Q: The target is 2-phospho-L-lactate guanylyltransferase from an Acidimicrobiaceae bacterium: MNEMTAVLIPIKSFNEAKERLSETLDKSERSILMQKMAETVISSSGSLSIWVVCDDDEVASWAESKNVSVIKVEKPGLNNAVEKGVNTLEEAGFSKVIIAHADLPNADDLQKCANFKGVTVVQDHKGDGTPVLVIPTGKGFRFSYGPNSFTAHILEAQRLGLPYRQLFDPKLSFDVDEPEDLKFIDY

The starting design is a 65-residue minibinder: QKLSKKEKRKLLIRAYEEVSNIIFVIAQMKPDSEEEKEEQKKMLKKFQKLYRKLFKKIFEVDKQQ

Predicted complex (target, then binder):
Amino acid sequence: MNEMTAVLIPIKSFNEAKERLSETLDKSERSILMQKMAETVISSSGSLSIWVVCDDDEVASWAESKNVSVIKVEKPGLNNAVEKGVNTLEEAGFSKVIIAHADLPNADDLQKCANFKGVTVVQDHKGDGTPVLVIPTGKGFRFSYGPNSFTAHILEAQRLGLPYRQLFDPKLSFDVDEPEDLKFIDY
Amino acid sequence: QKLSKKEKRKLLIRAYEEVSNIIFVIAQMKPDSEEEKEEQKKMLKKFQKLYRKLFKKIFEVDKQQ
Repeated sequence: MNEMTAVLIPIKSFNEAKERLSETLDKSERSILMQKMAETVISSSGSLSIWVVCDDDEVASWAESKNVSVIKVEKPGLNNAVEKGVNTLEEAGFSKVIIAHADLPNADDLQKCANFKGVTVVQDHKGDGTPVLVIPTGKGFRFSYGPNSFTAHILEAQRLGLPYRQLFDPKLSFDVDEPEDLKFIDY
Repeated sequence: QKLSKKEKRKLLIRAYEEVSNIIFVIAQMKPDSEEEKEEQKKMLKKFQKLYRKLFKKIFEVDKQQ
């Protein structure tokens, strides 16, 4: 099968993100951190086609300045953004999508995530979320970002009868959500 | 006997994988009552705490020179 792979990075906002960090980092510091993490995820994508999906004009302008493609959505919400983004990428001819969160400050080598023919799921360091998900397009995969999303996405691969695997990668598992997480950033 | 850095990391990764499997089993259970749902939450929290501890140990090993 001919595999055209893209990276899809949903980004909500740089200025309003990570409210749980607000007692540790002010608004400007959070914005700088979020941009730096997103830049790291872009850099970890290698030569793959990179697409940002967002509903925020500032994020869209920022992504354009990084020479990555932009998918602007009207309706808010992570699941909606990812669904719209994946559908857009399928229409553009991509047969596989690496969906990576923007808050992975230690990310590298996203290309290796696509080495498996089926679904690849990375579990976050808390044992709950899905910081990286790789899916084939055109299979009707339903996204369930939120609590227990790692489990939900594996069950979805099973529902569709798709081959699936978990990838164990501490760098890709590490997302920043709480003040304690800041000490594990490898800058 | 002292484990090498590589051997320690390998054991930590294996433990990490096994705890991930336990979390998956617990999370997919379909509780029939509020009592069972609360038990499921407690079990998940316990193994998720262990999972985070294992992550921190792997990070510490990876930061050693």

How does it sit on the target?

A: Every structure and effect on binding here comes from computation, not experiment. The binder uses two helices, and all residues numbered above 100 are the target's. On helix 1, Y16, E17 and S20 gather around target F168, with S20 hydrogen bonding to Q123 and Q166. F24, A27 and Q28 cover a target helix bearing T151, I154 and L155.

On helix 2, Q48, Y51 and R52 follow the target loop from Q123 to G127. F55, I58 and F59 meet a largely nonpolar patch including P170, F174 and F184, while K56 and K63 form salt bridges with E180 and D186.

Q: In the first round, is R52→F + F59→D predicted to bind more strongly or more weakly than the start?

A: More weakly, so the start remains the running best. Position 52 leaves target K126 for F174 and F184, while D59 loses the contact F59 had with F184. The binder shifts, and F24 comes away from T151 and I154. A carboxylate probably suits the aromatic patch poorly, though either mutation could be responsible.

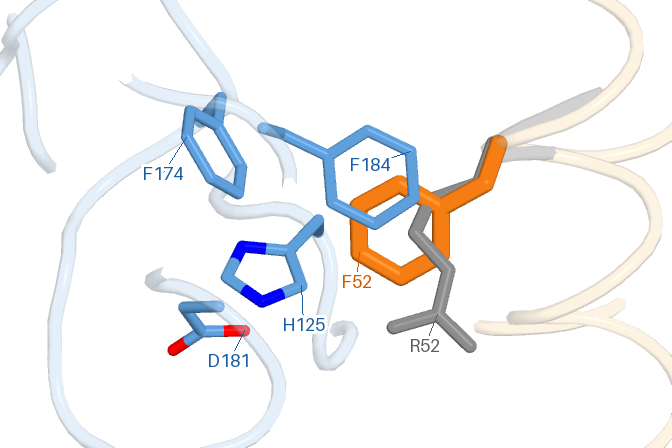
R52→F near target H125, F174, D181 and F184, with the old binder laid onto the new pose, the old side chain gray, the new one orange and target residues blue. Only one of the repeated predictions is pictured each time, with dashes for its possible hydrogen bonds; the text follows the consensus of the predictions, so the two can differ.

Q: Which better describes A27→V + Q48→K, a stronger binder or a weaker one?

A: A stronger one in the prediction, and it becomes the running best. The larger V27 keeps target T151 and also reaches N148. K48 trades a hydrogen bond to the G127 backbone for a salt bridge with D128 and a hydrogen bond to N148. Both the added packing and the charge pairing plausibly help.

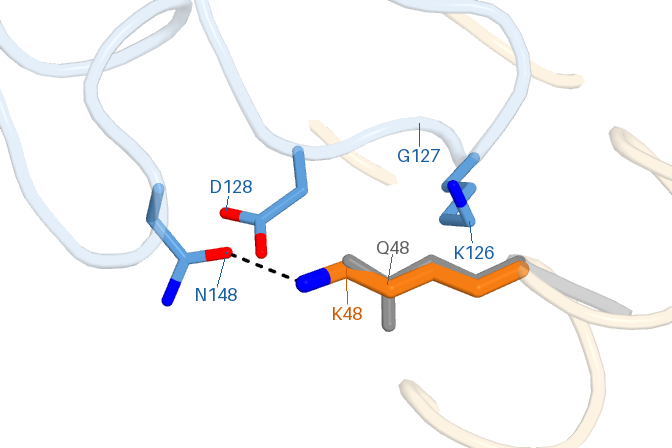
Q48→K with target K126, G127, D128 and N148.

Q: Does the I13→M + K56→I variant lose affinity?

A: No, it gains predicted affinity, and both mutations carry forward. M13 grazes target F168 as well as P170, I56 rests against F184 as the lysine did, and S20 regains a contact with F168. A nonpolar side chain may suit F184 better, but these small changes do not clearly explain the gain.

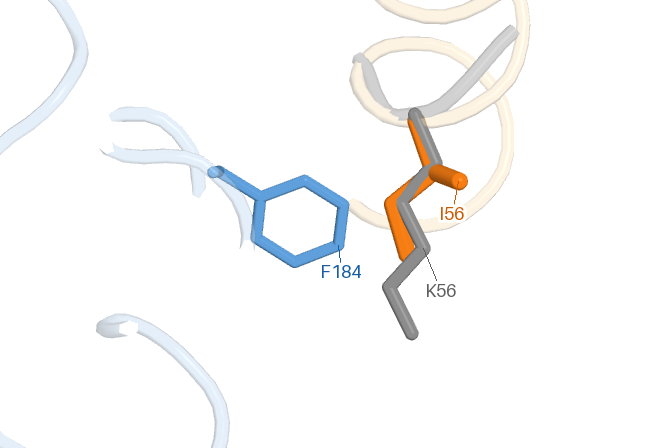
K56→I beside target F184.

Q: Would swapping the running best for E17→S + R52→K improve our hit?

A: No, it is modelled as a lateral change and is not kept. S17 touches target F168 as E17 did. R52 hydrogen bonds to H125 and pairs with D181, whereas K52 lies against H125 and pairs with E180 and D181. Keeping the positive charge may be what matters.

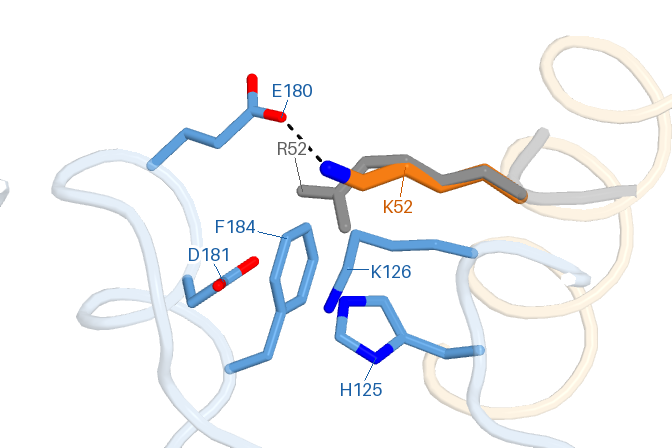
R52→K with target H125, K126, E180, D181 and F184.

Q: Is complex formation favoured or disfavoured by E17→Q + Y51→L?

A: Disfavoured, by the prediction, so the running best stands. Y51 hydrogen bonds to target Q123 and lies along H125 and G127, while L51 only skims that loop. Q17 also loosens its contact with F168. Leucine lacks the ring's reach and the hydroxyl, a plausible cause, though not an isolated one.

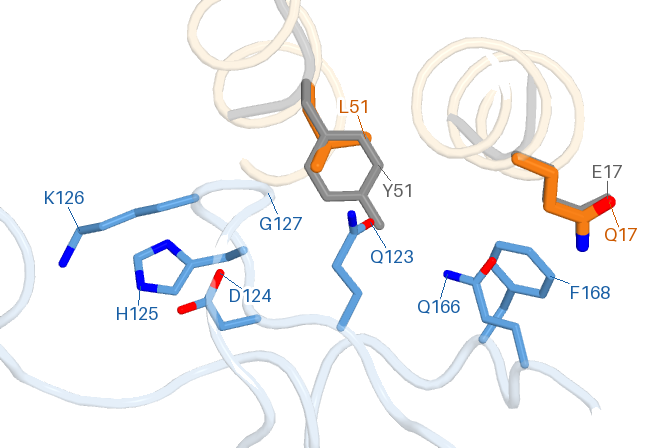
E17→Q + Y51→L with the target loop from Q123 to G127, Q166 and F168.

Q: Would you expect E17→F + K48→E to improve, impair or maintain binding?

A: It is expected to impair binding greatly, and is dropped. F17 keeps target F168 and adds Q166, but E48 loses the lysine's bonds to D128 and N148 and puts a negative charge beside D128. That reversal probably outweighs any extra packing.

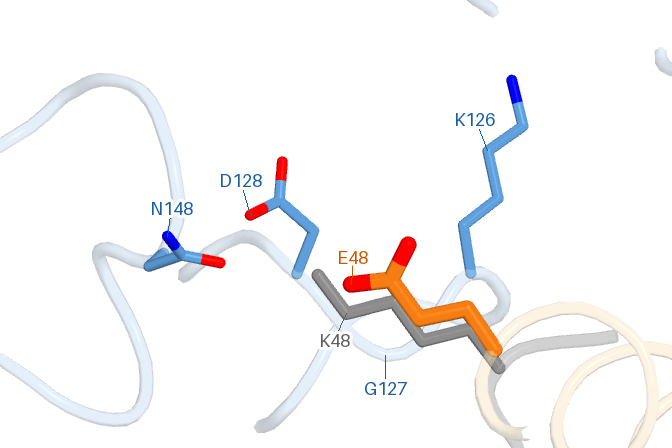
K48→E with target K126, G127, D128 and N148.

Q: Is F24→Q + I56→V a stronger or weaker binder than the running best?

A: Neither; it is predicted to be about on par and is not adopted. Position 24 exchanges packing against target T151 and I154 for contact with F150 and a hydrogen bond to Q166, which may compensate. The smaller V56 still reaches F184.

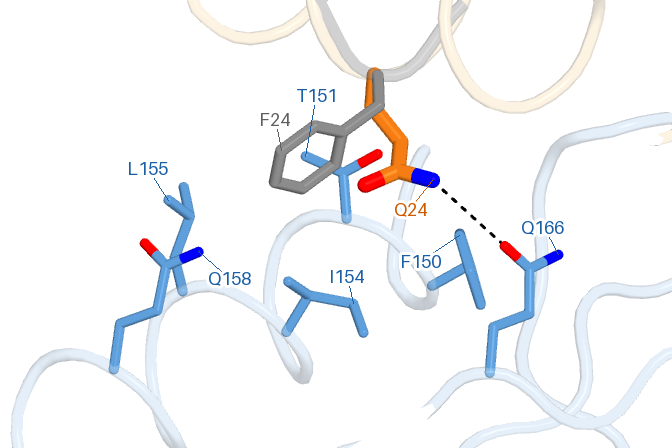
F24→Q with target F150, T151, I154, L155, Q158 and Q166.

Q: Which better describes S20→T + R52→D, stronger or weaker?

A: Far weaker, as computed, so neither mutation stays. T20 touches target F150 but loses the serine's hydrogen bonds to Q123 and Q166, perhaps because its extra methyl group reorients the hydroxyl. D52 loses the bonds to H125 and D181 and brings a negative charge toward an acidic stretch of the target. Either loss could be costly.

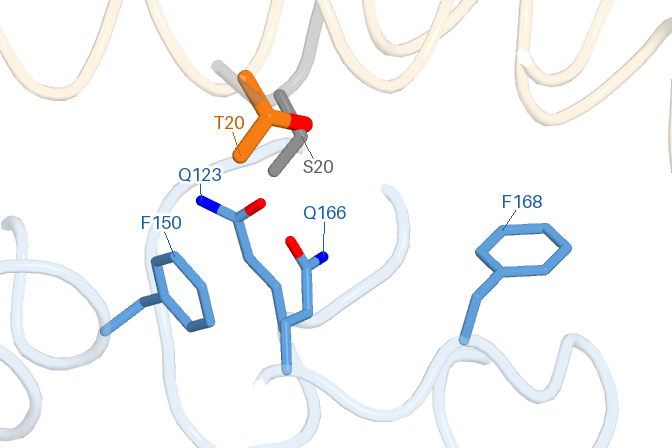
S20→T with target Q123, F150, Q166 and F168.

Q: Does the R9→H + M13→I variant lose affinity?

A: Yes, predicted affinity is lost, and R9 and M13 remain. On helix 1, R9 brushes target P170 and M13 brushes F168 and P170, while neither replacement holds a lasting contact. Long, flexible side chains may help at this edge, but such faint contacts explain little.

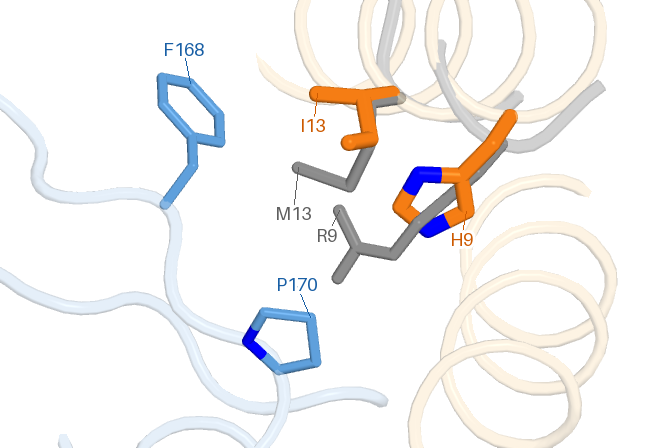
R9→H + M13→I near target F168 and P170.

Q: Would moving to M43→L + F47→Y improve our hit?

A: No, the prediction is a sideways step, and the running best is unchanged. Neither helix 2 position engages the target consistently before or after, which probably explains why these conservative mutations matter so little.

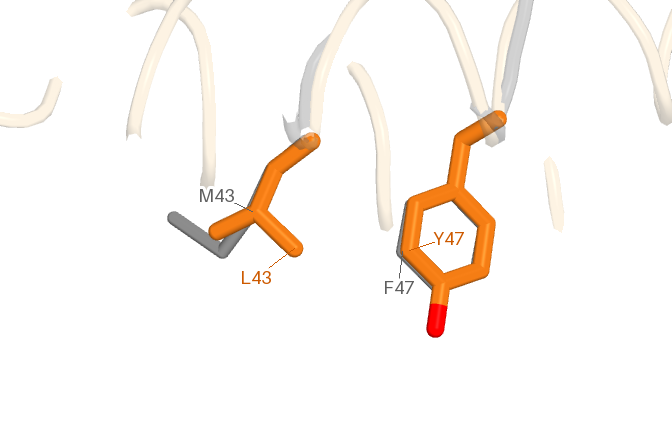
M43→L + F47→Y, with no target residue close enough to draw.

Q: Is complex formation favoured or disfavoured by K48→E + Y51→F?

A: Strongly disfavoured in the model, so the pair is discarded. E48 again forfeits the bonds to target D128 and N148. F51 keeps the ring's packing against Q123, H125 and G127 but has no hydroxyl to bond with Q123. Two large setbacks now share K48→E, which casts suspicion on it and leaves the hydroxyl's own worth unknown.

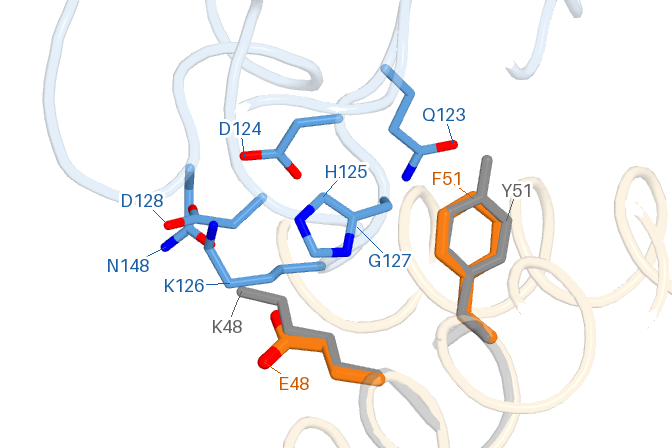
K48→E + Y51→F with the target loop from Q123 to D128, and N148.

Q: What is your estimate for Y16→L + R52→K: does it improve, impair or maintain binding?

A: It likely maintains binding, going by the prediction, and is not carried forward. L16 loses the tyrosine's contact with target F168, while small contacts appear elsewhere, such as M13 with P170. K52 stays against H125 and forms salt bridges with E178 and E180, again suggesting that lysine can stand in for arginine.

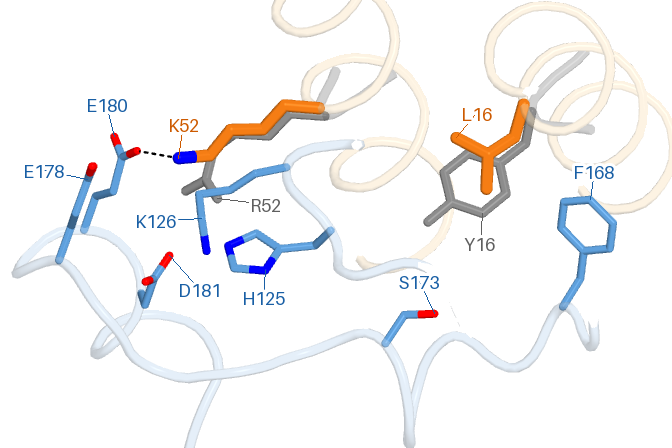
Y16→L + R52→K with target H125, K126, F168, S173, E178, E180 and D181.

Q: Is Y16→L + F55→A a stronger or weaker binder than the running best?

A: Stronger, as modelled, and it becomes the new running best. This time L16 holds on to target F168. A55 keeps H125 and F174 and touches F168 in place of P170. Y51 gains a hydrogen bond to the D124 backbone and F24 reaches L155, although E17 and S20 leave F168. Removing a bulky ring may let the helices settle more closely. Y16→L brought no gain alongside R52→K, which hints at F55→A or the combination, but the alanine is not tested alone.

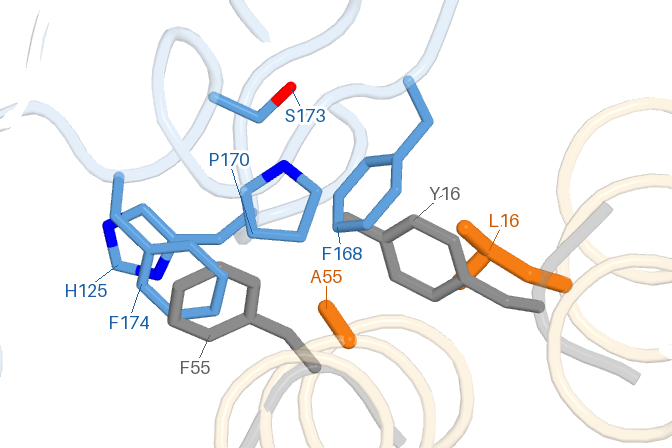
Y16→L + F55→A with target H125, F168, P170, S173 and F174.

Q: Which better describes R52→W + F59→M, a stronger binder or a weaker one?

A: A much weaker one by prediction, so it is set aside. W52 still lies against target H125 and K126, but the arginine's hydrogen bond to H125 and salt bridges with E180 and D181 are gone. M59 keeps F174 and F184. The binder shifts, pulling F24 off T151 and L155, and V27 off N148. The lost charge seems the likelier cause.

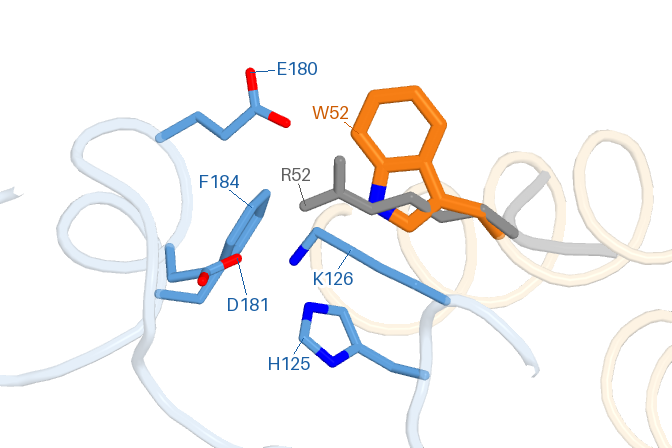
R52→W with target H125, K126, E180, D181 and F184.

Q: Does the K48→E + A55→N variant lose affinity?

A: Yes, the computed loss is large, and the running best holds. E48 touches target G127 instead of bonding to D128 and N148. N55 hydrogen bonds to the H125 backbone but gives up F168 and F174. The binder also moves, and S20 loses its original hydrogen bonds, although its backbone now bonds to Q166. Both the reversed charge and a polar group by the aromatic patch may contribute.

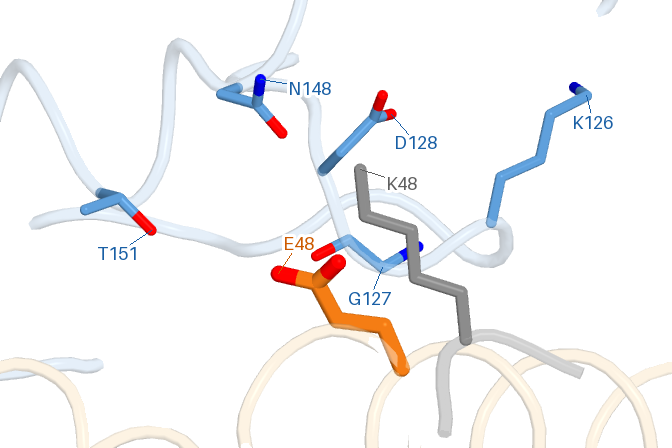
K48→E with target K126, G127, D128, N148 and T151.

Q: Would swapping the running best for L16→Y + K48→G improve our hit?

A: No, it is a major predicted setback and is not kept. Y16 leaves target F168 for P170 and a hydrogen bond to S173. G48 has no side chain to offer D128 or N148, and Y51 loses its bond to D124. With no repelling charge introduced, this suggests that the lysine itself is valuable, though glycine may also loosen the helix and Y16 may share the blame.

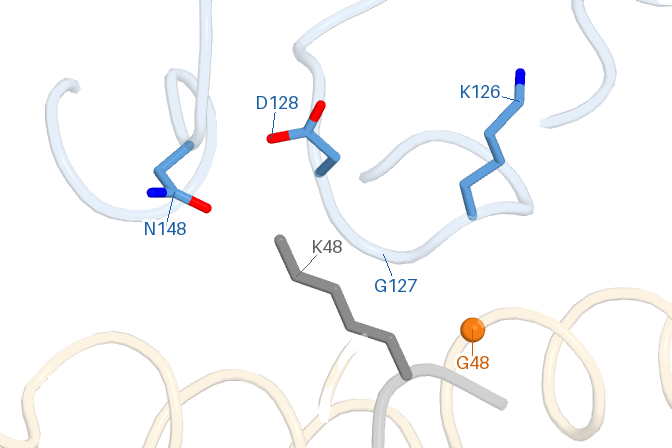
K48→G with target K126, G127, D128 and N148.

Q: Which design is best overall?

A: The one carrying I13→M + Y16→L + A27→V + Q48→K + F55→A + K56→I, which has a confidently modelled interface and is predicted to bind far better than the start: QKLSKKEKRKLLMRALEEVSNIIFVIVQMKPDSEEEKEEQKKMLKKFKKLYRKLAIKIFEVDKQQ

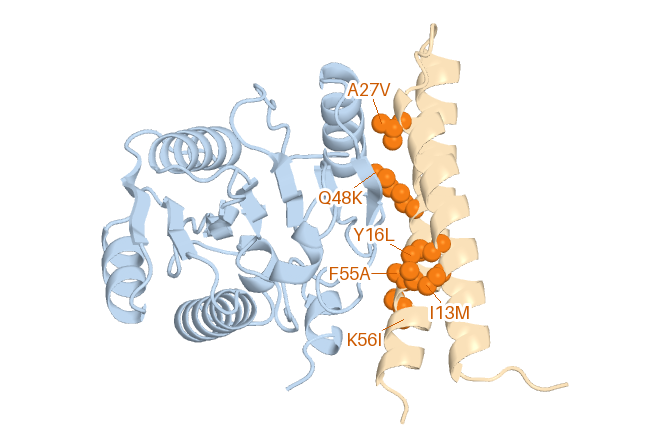
The final complex, with the target pale blue, the binder pale orange and side chains that differ from the start as orange spheres.

Q: What does this target want from a binder?

A: The predictions favour two positive charges on helix 2: lysine at 48 for target D128 and N148, and arginine or lysine at 52 for the acidic stretch around E180 and D181. They also favour Y51 lying along the loop and bonding to Q123, and a small S20 bonding to Q123 and Q166.

Around those polar contacts they favour nonpolar packing: M13, L16, A55 and I58 around target F168, I56 and F59 against F174 and F184, and F24 and V27 by T151. More bulk is not always better, since alanine serves at 55, and glutamine at 24 together with valine at 56 is tolerated.

Because the mutations come in pairs, each preference is an inference. The clearest things to avoid are glutamate or glycine at 48 and an aromatic or acidic residue at 52. Variants that remove the hydrogen bonds of S20 or Y51, or put aspartate at 59, are also predicted to bind more weakly.